# Mutating a nanobody against the UPF0102 protein COT17_04970

The starting design is a 113-residue nanobody that sits against a helix and neighbouring loops of its target, the UPF0102 protein COT17_04970 from unclassified Elusimicrobiota. Every structure and outcome here reflects how a computer model sees the interface, and none is a lab measurement.

Target sequence: MRSIGGEYEEKASKYLEGLGYGIVERNFTIRGGEVDIVAREGGDTVFIEVKARRNASFGGPFEAVTPAKRRRIVKTALFYLKKNGIKIENIRFDVLGITEAGGKTEFELIKDAFYAEGYYV

Starting nanobody: QVQLQESGGGLVQAGGSLRLSCAASGNIEDLLVMGWYRQAPGKEREFVAAIIGEDFTQYADSVKGRFTISRDNAKNTVYLQMNSLKPEDTAVYYCASILENYWGQGTQVTVSS

The two are predicted to dock like this:
């Protein structure tokens, strides 16, 4: 497992906490899938995919979550839901982009990202 | 890219039964969670039932024990069997691909007392 990923997940967690998310779990993994961050926000259990890039231009679009990655995230979320007795109507999927360049960090949060047309593939 | 079409609604006496169908077409390979919602006049749309994968189901408390959701993947169809119907079940029923936010046009169910 790469340590650089953990660094970005820590930054993601702090950013999300600043927005009022309650971080429940990080790096939740099952056979066949993983979710970077599990959090609570607005009465929902939120499954967050963190995308990060270094030495890239700020403000550029992030690549969409691939269909394969989306399937793994969804499978993992459904396992989590079943394990923890969470109602399907109370889950959400977010994507958080992090760009680092020149000692600066910028964040882009997309709530309900799997409902946004740009993320259905 | 996914179209959902409900059928099977109608008028039924209290205590009766109806079976709703939802046919899915288009790019349907990844529709892991299908469900039914309903909206009565003057009320917000509410969750009724979901089927996750082939056989893990969840139901609203108000319908548990009376309604059964199922799916037939060979026909790309989801069903809602509604037994012991009550006037308060009167609503437009919507089929949904819950995680992808695809919705059907709805089918009216009216339960007379």
């Amino acid at each position: 497992m790469r340590s650089i990923g953990g660094e970005y997940e820590e930054k993601a967690s702090k950013y999300l906490e600043g927005l009022g998310y309650g971080i429940v779990e990080r790096n939740f993994t099952i056979r066949g899938g993983e979710v970077d961050i599990v959090a609570r926000e607005g009465g929902d259990t939120v499954f967050i995919e963190v995308k990060a890039r270094r030495n890239a231009s700020f403000g550029g679009p992030f690549e969409a979550v691939t269909p394969a990655k989306r399937r793994r995230i969804v499978k993992t979320a459904l396992f989590y839901l079943k394990k923890n007795g969470i109602k399907i109507e109370n889950i959400r999927f977010d994507v958080l982009g992090i760009t680092e360049a020149g000692g600066k960090t910028e964040f882009e949060l997309i709530k309900d990202a799997f409902y946004a047309e740009g993320y259905y593939v | 890219q996914v179209q959902l079409q409900e059928s099977g609604g109608g008028l039924v006496q209290a205590g009766g039964s109806l079976r709703l169908s939802c046919a899915a077409s288009g790019n349907i390979e990844d529709l892991l969670v299908m469900g039914w919602y309903r909206q009565a006049p003057g009320k917000e749309r509410e969750f009724v039932a979901a089927i996750i994968g082939e056989d893990f189901t969840q139901y609203a408390d108000s319908v548990k024990g009376r309604f059964t959701i199922s799916r037939d993947n060979a026909k790309n169809t989801v069903y809602l069997q509604m037994n012991s119907l009550k006037p308060e079940d009167t609503a437009v029923y919507y089929c949904a691909s819950i995680l992808e936010n695809y919705w059907g046009q709805g089918t009216q169910v009216t339960v007379s007392s």

Numbering runs sequentially along each chain and follows no antibody scheme. The binder's Leu32, Val33, Ile52, Phe56 and Leu99 cover the target helix from Val74 to Lys82, while Asp30 and Glu100 form salt bridges with target Arg71 and Arg70. Binder Phe47 and Gln58 meet the loop around target Ile88, and CDR3 reaches target Tyr115. Each variant is made from the current lead, initially this design, and compared with it.

## CDR3 and CDR1 around the target helix

The Asn101Gln variant is built from the starting design and is predicted to be neither a stronger nor a weaker binder. The longer amide rests on target Tyr115 just as the shorter one does, so the extra methylene seems to find nothing new. Binder Asp30 also stops packing on target Arg71, with no evident cost.

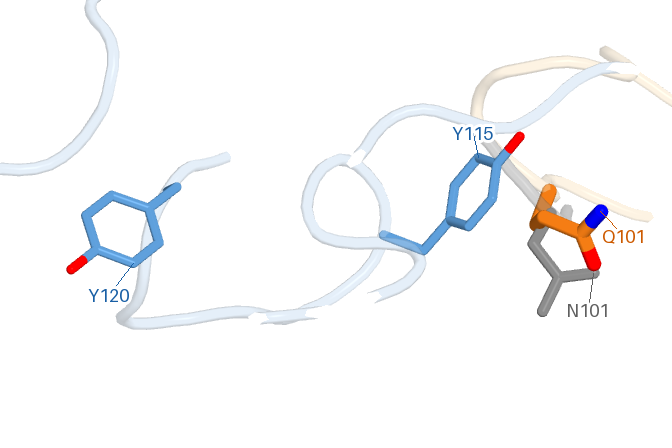
Asn101Gln beside target Tyr115 and Tyr120, with the old side chain in gray, the new one in orange and target residues in blue. Dashes in these pictures mark polar contacts in a single prediction; the text counts only contacts that most of the models share.

For Leu32Trp, the predicted binding outcome is a wash. Leucine at this CDR1 position touches target Leu78, and the indole extends that contact to Lys75. Meanwhile binder Leu99 comes away from target Val74, so one contact may simply be traded for another.

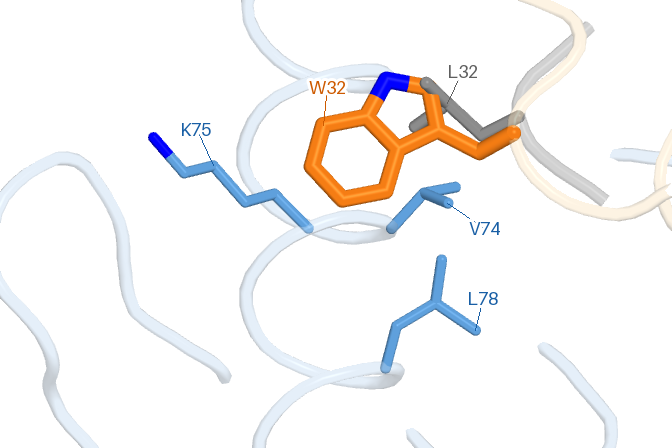
Leu32Trp with target Val74, Lys75 and Leu78.

The Asp30Asn+Glu100Asp variant is expected to be as good a binder as the current lead. Asn30 replaces the salt bridge to target Arg71 with a hydrogen bond. Asp100 keeps the salt bridge to target Arg70 but loses a backbone hydrogen bond to Tyr120, and binder Leu99 picks up target Ile88. The charge at position 30 looks dispensable in this combination.

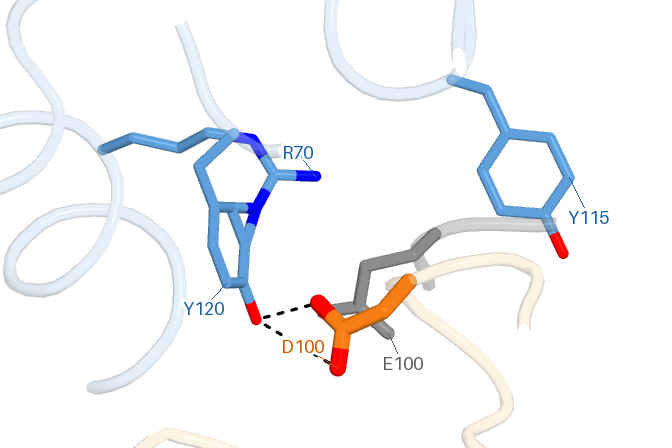
Glu100Asp with target Arg70, Tyr115 and Tyr120.

## The rim and centre of the interface

With Phe56Tyr+Asn101Tyr, the binder is predicted to hold the target more tightly. In CDR2, Tyr56 stays on target Lys82 but leaves Leu81. In CDR3, Tyr101 keeps the contact with target Tyr115 and also reaches Asp112, packing against it and forming a hydrogen bond, while binder Ile98 loses its backbone hydrogen bond to Tyr115. Tyrosine often suits partly exposed sites because it combines a ring with a polar tip, though this pair cannot tell us which one helps. Both mutations go into the new lead.

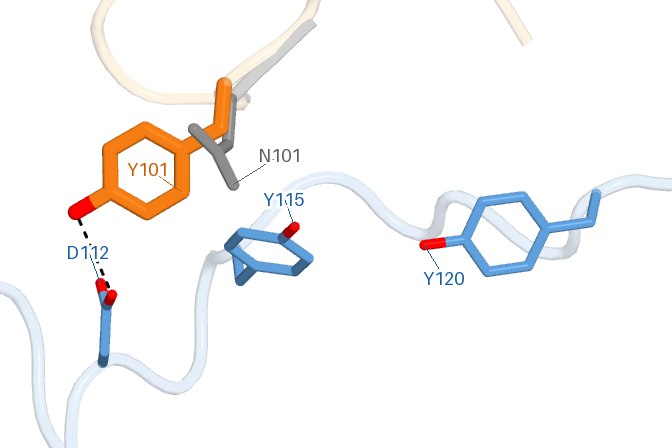
Asn101Tyr with target Asp112, Tyr115 and Tyr120.

Glu29Ala+Gly53Gln+Leu99Ile is a predicted gain for binding. Neither Glu29 nor Gly53 has a steady target contact beforehand. Now the backbone of Ala29 hydrogen-bonds to target Arg71, and Gln53 lies across target Leu78 and hydrogen-bonds to Lys82. Glutamine plausibly fits because its methylenes can cover a leucine while its amide meets a lysine. Ile99 touches target Val74 as well as Phe93, which Leu99 contacts in the preceding lead. All three are carried forward, with the credit unresolved.

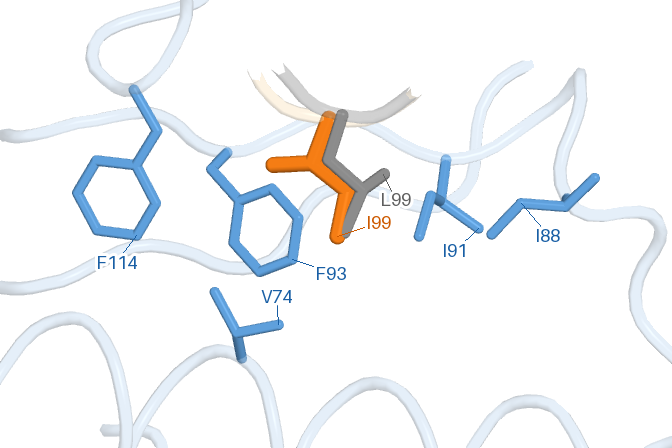
Leu99Ile among target Val74, Ile88, Ile91, Phe93 and Phe114.

The Leu32Ile+Tyr56Arg+Ile99Asp variant is predicted to bind far worse. The model cannot place it reliably, so only the old contacts offer clues. Asp99 would push a charge against the hydrophobic target residues Val74 and Phe93, Arg56 would bring positive charge up to Lys82, and Ile32 would reshape the contact with Lys75 and Leu78. Either charge could be damaging, but neither is tested alone.

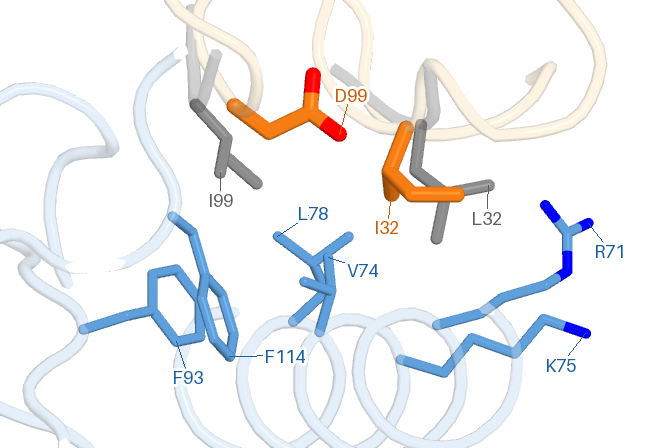
Ile99Asp and Leu32Ile laid onto the earlier design's pose, with target Val74, Lys75, Leu78 and Phe93.

Built from the same lead, Tyr56Pro+Glu100Lys is by prediction a much weaker binder. It too has no dependable docked arrangement. Proline removes the ring that rests on target Lys82 and may distort CDR2. Glu100 by now bonds backbone to backbone with target Ala116, which lysine could also do in principle, but the charge reversal may be unwelcome on such a basic surface.

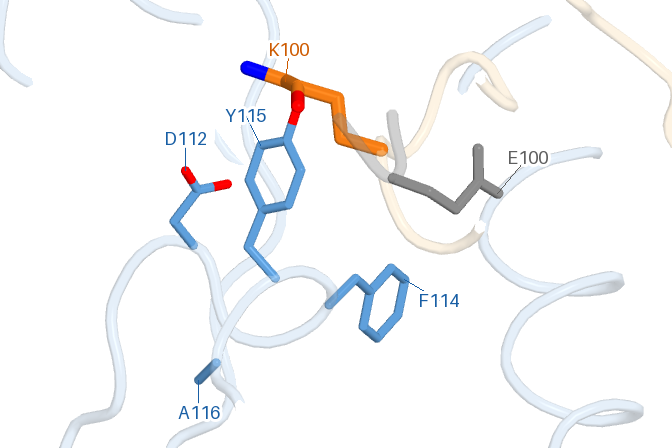
Glu100Lys with target Asp112, Phe114, Tyr115 and Ala116.

## CDR2 and CDR1 around target Leu78 and Ile88

The computed binding outcome for Ile52Leu is a loss. Ile52 spans target Leu78 and Ile88, whereas leucine touches only Leu78, and the neighbouring binder Gln53 loses its hydrogen bond to target Lys82. The two isomers are equally large, so shape probably matters here: isoleucine's branch near the backbone seems to fill the space and help position Gln53.

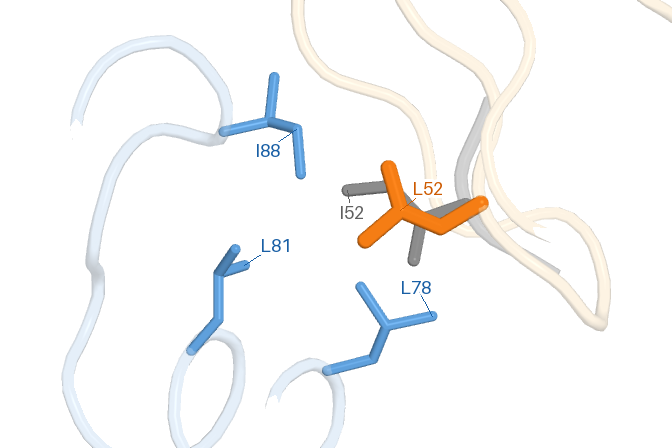
Ile52Leu with target Leu78, Leu81 and Ile88.

The Tyr56Phe+Gln58Tyr variant is predicted to be a far worse binder than the current lead, and its position on the target is uncertain. In the lead, Gln58 hydrogen-bonds to the backbone of target Ile86 and Ile88 and packs on Lys87 and Ile88. A tyrosine is unlikely to reproduce that geometry. Since Phe56 sits against target Lys82 in the starting design, suspicion falls mainly on position 58.

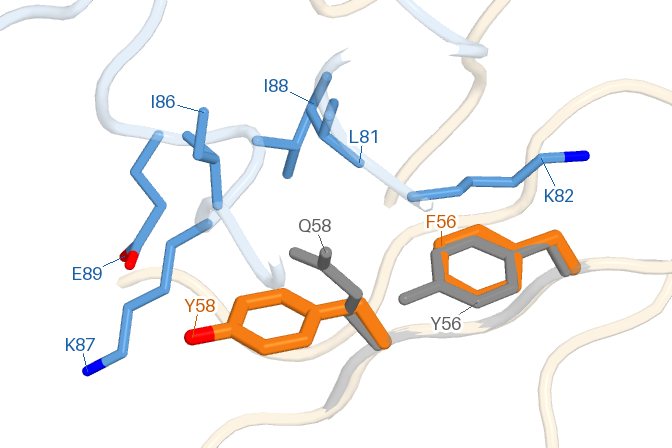
Gln58Tyr and Tyr56Phe laid onto the earlier design's pose, with target Leu81, Lys82, Ile86, Lys87 and Ile88.

With Leu32Ile alone, the binder is expected to hold the target more loosely. The side chain keeps target Leu78 but swaps Lys75 for Val74. Binder Ile99 gains target Phe114, yet Ile52 loses target Ile88 and Gln53 loses its bond to Lys82. Branching near the backbone may shift how the binder sits on the helix, with the cost appearing in CDR2.

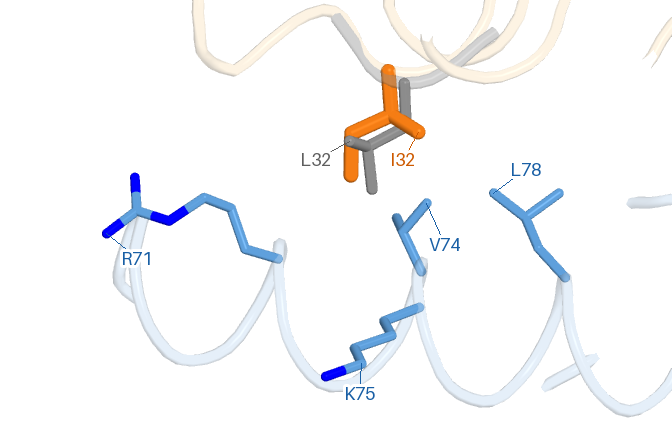
Leu32Ile with target Arg71, Val74, Lys75 and Leu78.

## The target's loops and the residues facing them

Ala29Glu+Ile99Leu+Tyr101Asn is binding-neutral in the prediction, and the lead stays. These reversions give up the backbone bond from position 29 to target Arg71 and the contacts from position 101 to target Asp112. Leu99 only grazes its hydrophobic surroundings, and Asn101 still rests on target Tyr115. The only remaining differences from the start are Gln53 and Tyr56, which suggests that this CDR2 pair carries much of the improvement so far.

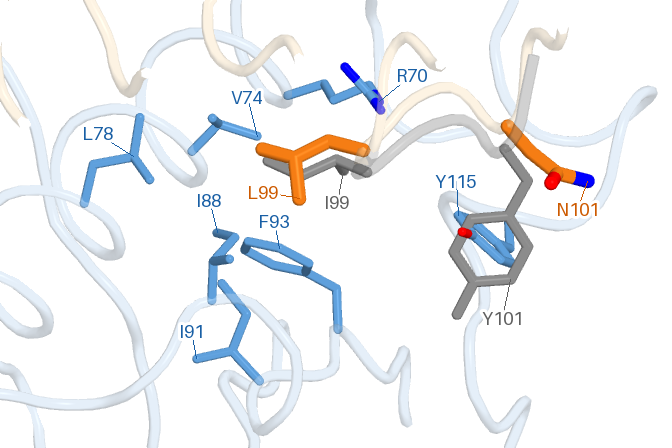
Ile99Leu and Tyr101Asn with target Val74, Leu78, Ile88, Phe93 and Tyr115.

The Gln58Ser variant is modelled as binding far worse, and no convincing complex emerges. Serine can form hydrogen bonds, but it is probably too short to reach the backbone of target Ile86 and Ile88 or to pack along Lys87. This single mutation marks Gln58 as a likely anchor. Together with the tyrosine variant, it suggests that both the length and the amide matter.

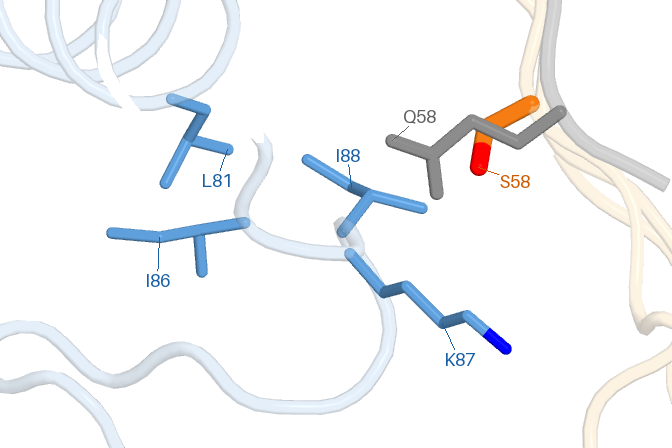
Gln58Ser with target Leu81, Ile86, Lys87 and Ile88.

Made from the current lead, Tyr101Gly is predicted to be the stronger binder. Glycine gives up the hydrogen bond and packing with target Asp112 and merely brushes Tyr115 and Ala116. However, the binder's framework Trp103 now hydrogen-bonds to target Tyr115. Having no side chain may give CDR3 room or flexibility to settle in a way that asparagine, glutamine and tyrosine do not allow. Gly101 is carried into the new lead.

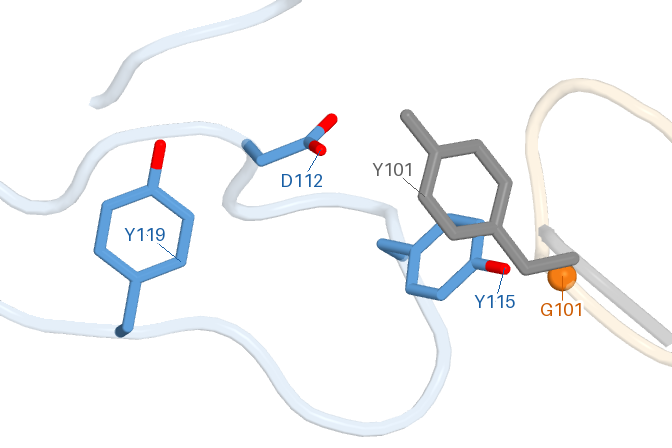
Tyr101Gly with target Asp112, Tyr115 and Tyr119.

## The helix face and the adjoining hydrophobic patch

For Leu32Met+Tyr56Ile+Glu100Asn, the expected binding outcome is a loss. Leu32 in this lead touches target Arg71, Val74, Lys75 and Leu78, and methionine keeps only Arg71 and Val74. Ile56 hardly reaches target Lys82, and Asn100 lacks the backbone bond to target Ala116. Binder Asp30 gains packing on target Arg71, but Gln53 again loses its bond to Lys82. A looser hold on the helix is a plausible cause, though no one mutation can be blamed.

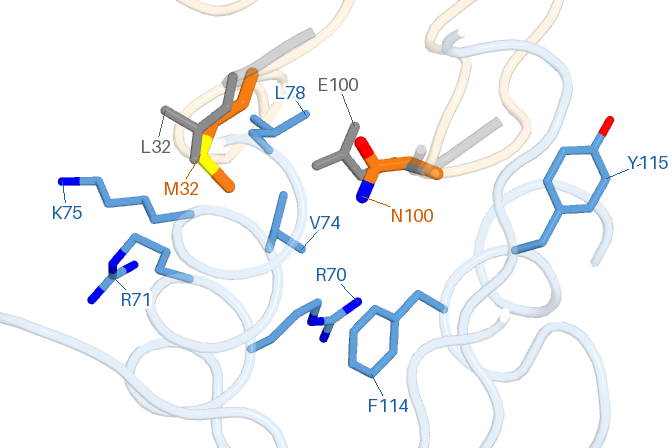
Leu32Met and Glu100Asn with target Arg70, Arg71, Val74, Lys75, Leu78 and Tyr115.

The Ile99Phe variant is computed to be a far worse binder than the current lead. The ring keeps target Val74 and Phe93 and adds Ile88 and Ile91, while binder Tyr56 gains target Leu81. But the binder loses the Glu100 backbone bond to target Ala116, the Trp103 bond to Tyr115 and the Gln53 packing on Leu78. Phenylalanine appears too bulky for this site, gaining local contact while levering other parts of the binder away.

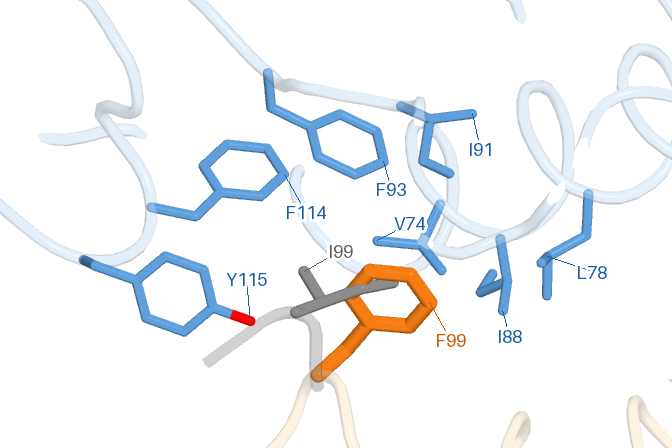
Ile99Phe among target Val74, Leu78, Ile88, Ile91, Phe93, Phe114 and Tyr115.

With Leu32Asp, predicted binding is about the same as for the current lead. Aspartate keeps target Val74 and Leu78 but loses Arg71 and Lys75. The contacts do not explain why this is tolerated, as no salt bridge appears, although the nearby positive charges may offset the lost packing. The lead keeps Leu32.

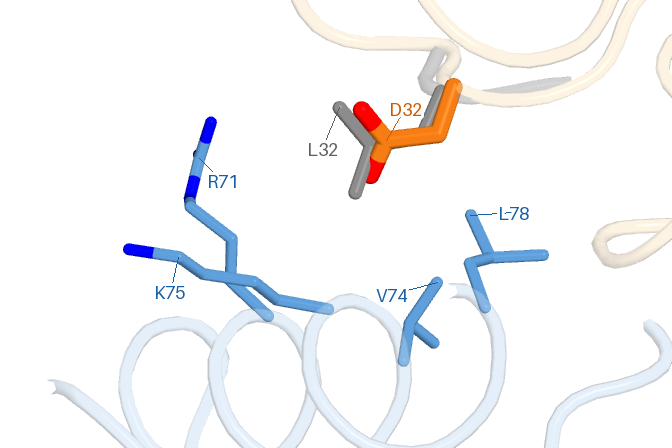
Leu32Asp with target Arg71, Val74, Lys75 and Leu78.

## What the target wants from a binder

The best design overall is Glu29Ala+Gly53Gln+Phe56Tyr+Leu99Ile+Asn101Gly relative to the start. It is predicted to bind far better than the starting nanobody, with a confidently modelled interface.

Final nanobody: QVQLQESGGGLVQAGGSLRLSCAASGNIADLLVMGWYRQAPGKEREFVAAIIQEDYTQYADSVKGRFTISRDNAKNTVYLQMNSLKPEDTAVYYCASIIEGYWGQGTQVTVSS

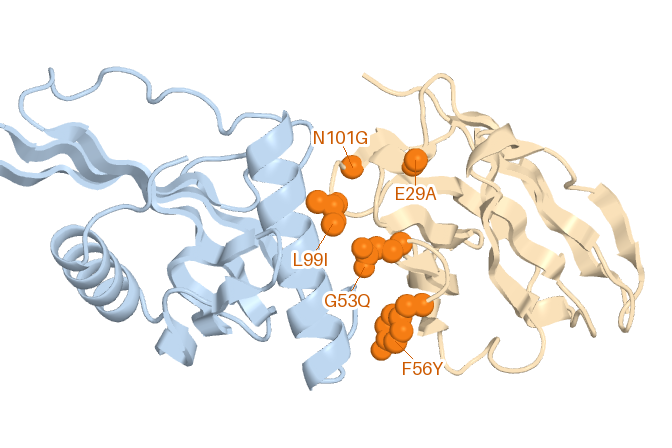
The whole final complex, with the target in pale blue, the binder in pale orange and side chains that differ from the start as orange spheres.

The predictions favor a binder that holds firmly through CDR2. That means glutamine at 58 for the backbone of target Ile86 and Ile88, isoleucine at 52 between target Leu78 and Ile88, and glutamine at 53 with tyrosine at 56 against target Lys82. The bond from Gln53 to Lys82 is worth watching, since it disappears in several variants with weaker predicted binding.

In CDR3, they favor a medium aliphatic side chain at 99, isoleucine or perhaps leucine, facing target Val74 and Phe93. Glycine is preferred at 101, apparently letting binder Trp103 reach target Tyr115. Position 32 is more forgiving, accepting leucine, tryptophan or aspartate in the backgrounds tried.

The single mutations to avoid are serine at 58, phenylalanine at 99, leucine at 52 and isoleucine at 32. Tyrosine at 58, aspartate at 99, lysine at 100 and arginine or proline at 56 are also suspect, though they appear only in combinations. Across these predictions, a side chain that preserves its neighbours' contacts tends to do better than one that adds contacts at their expense.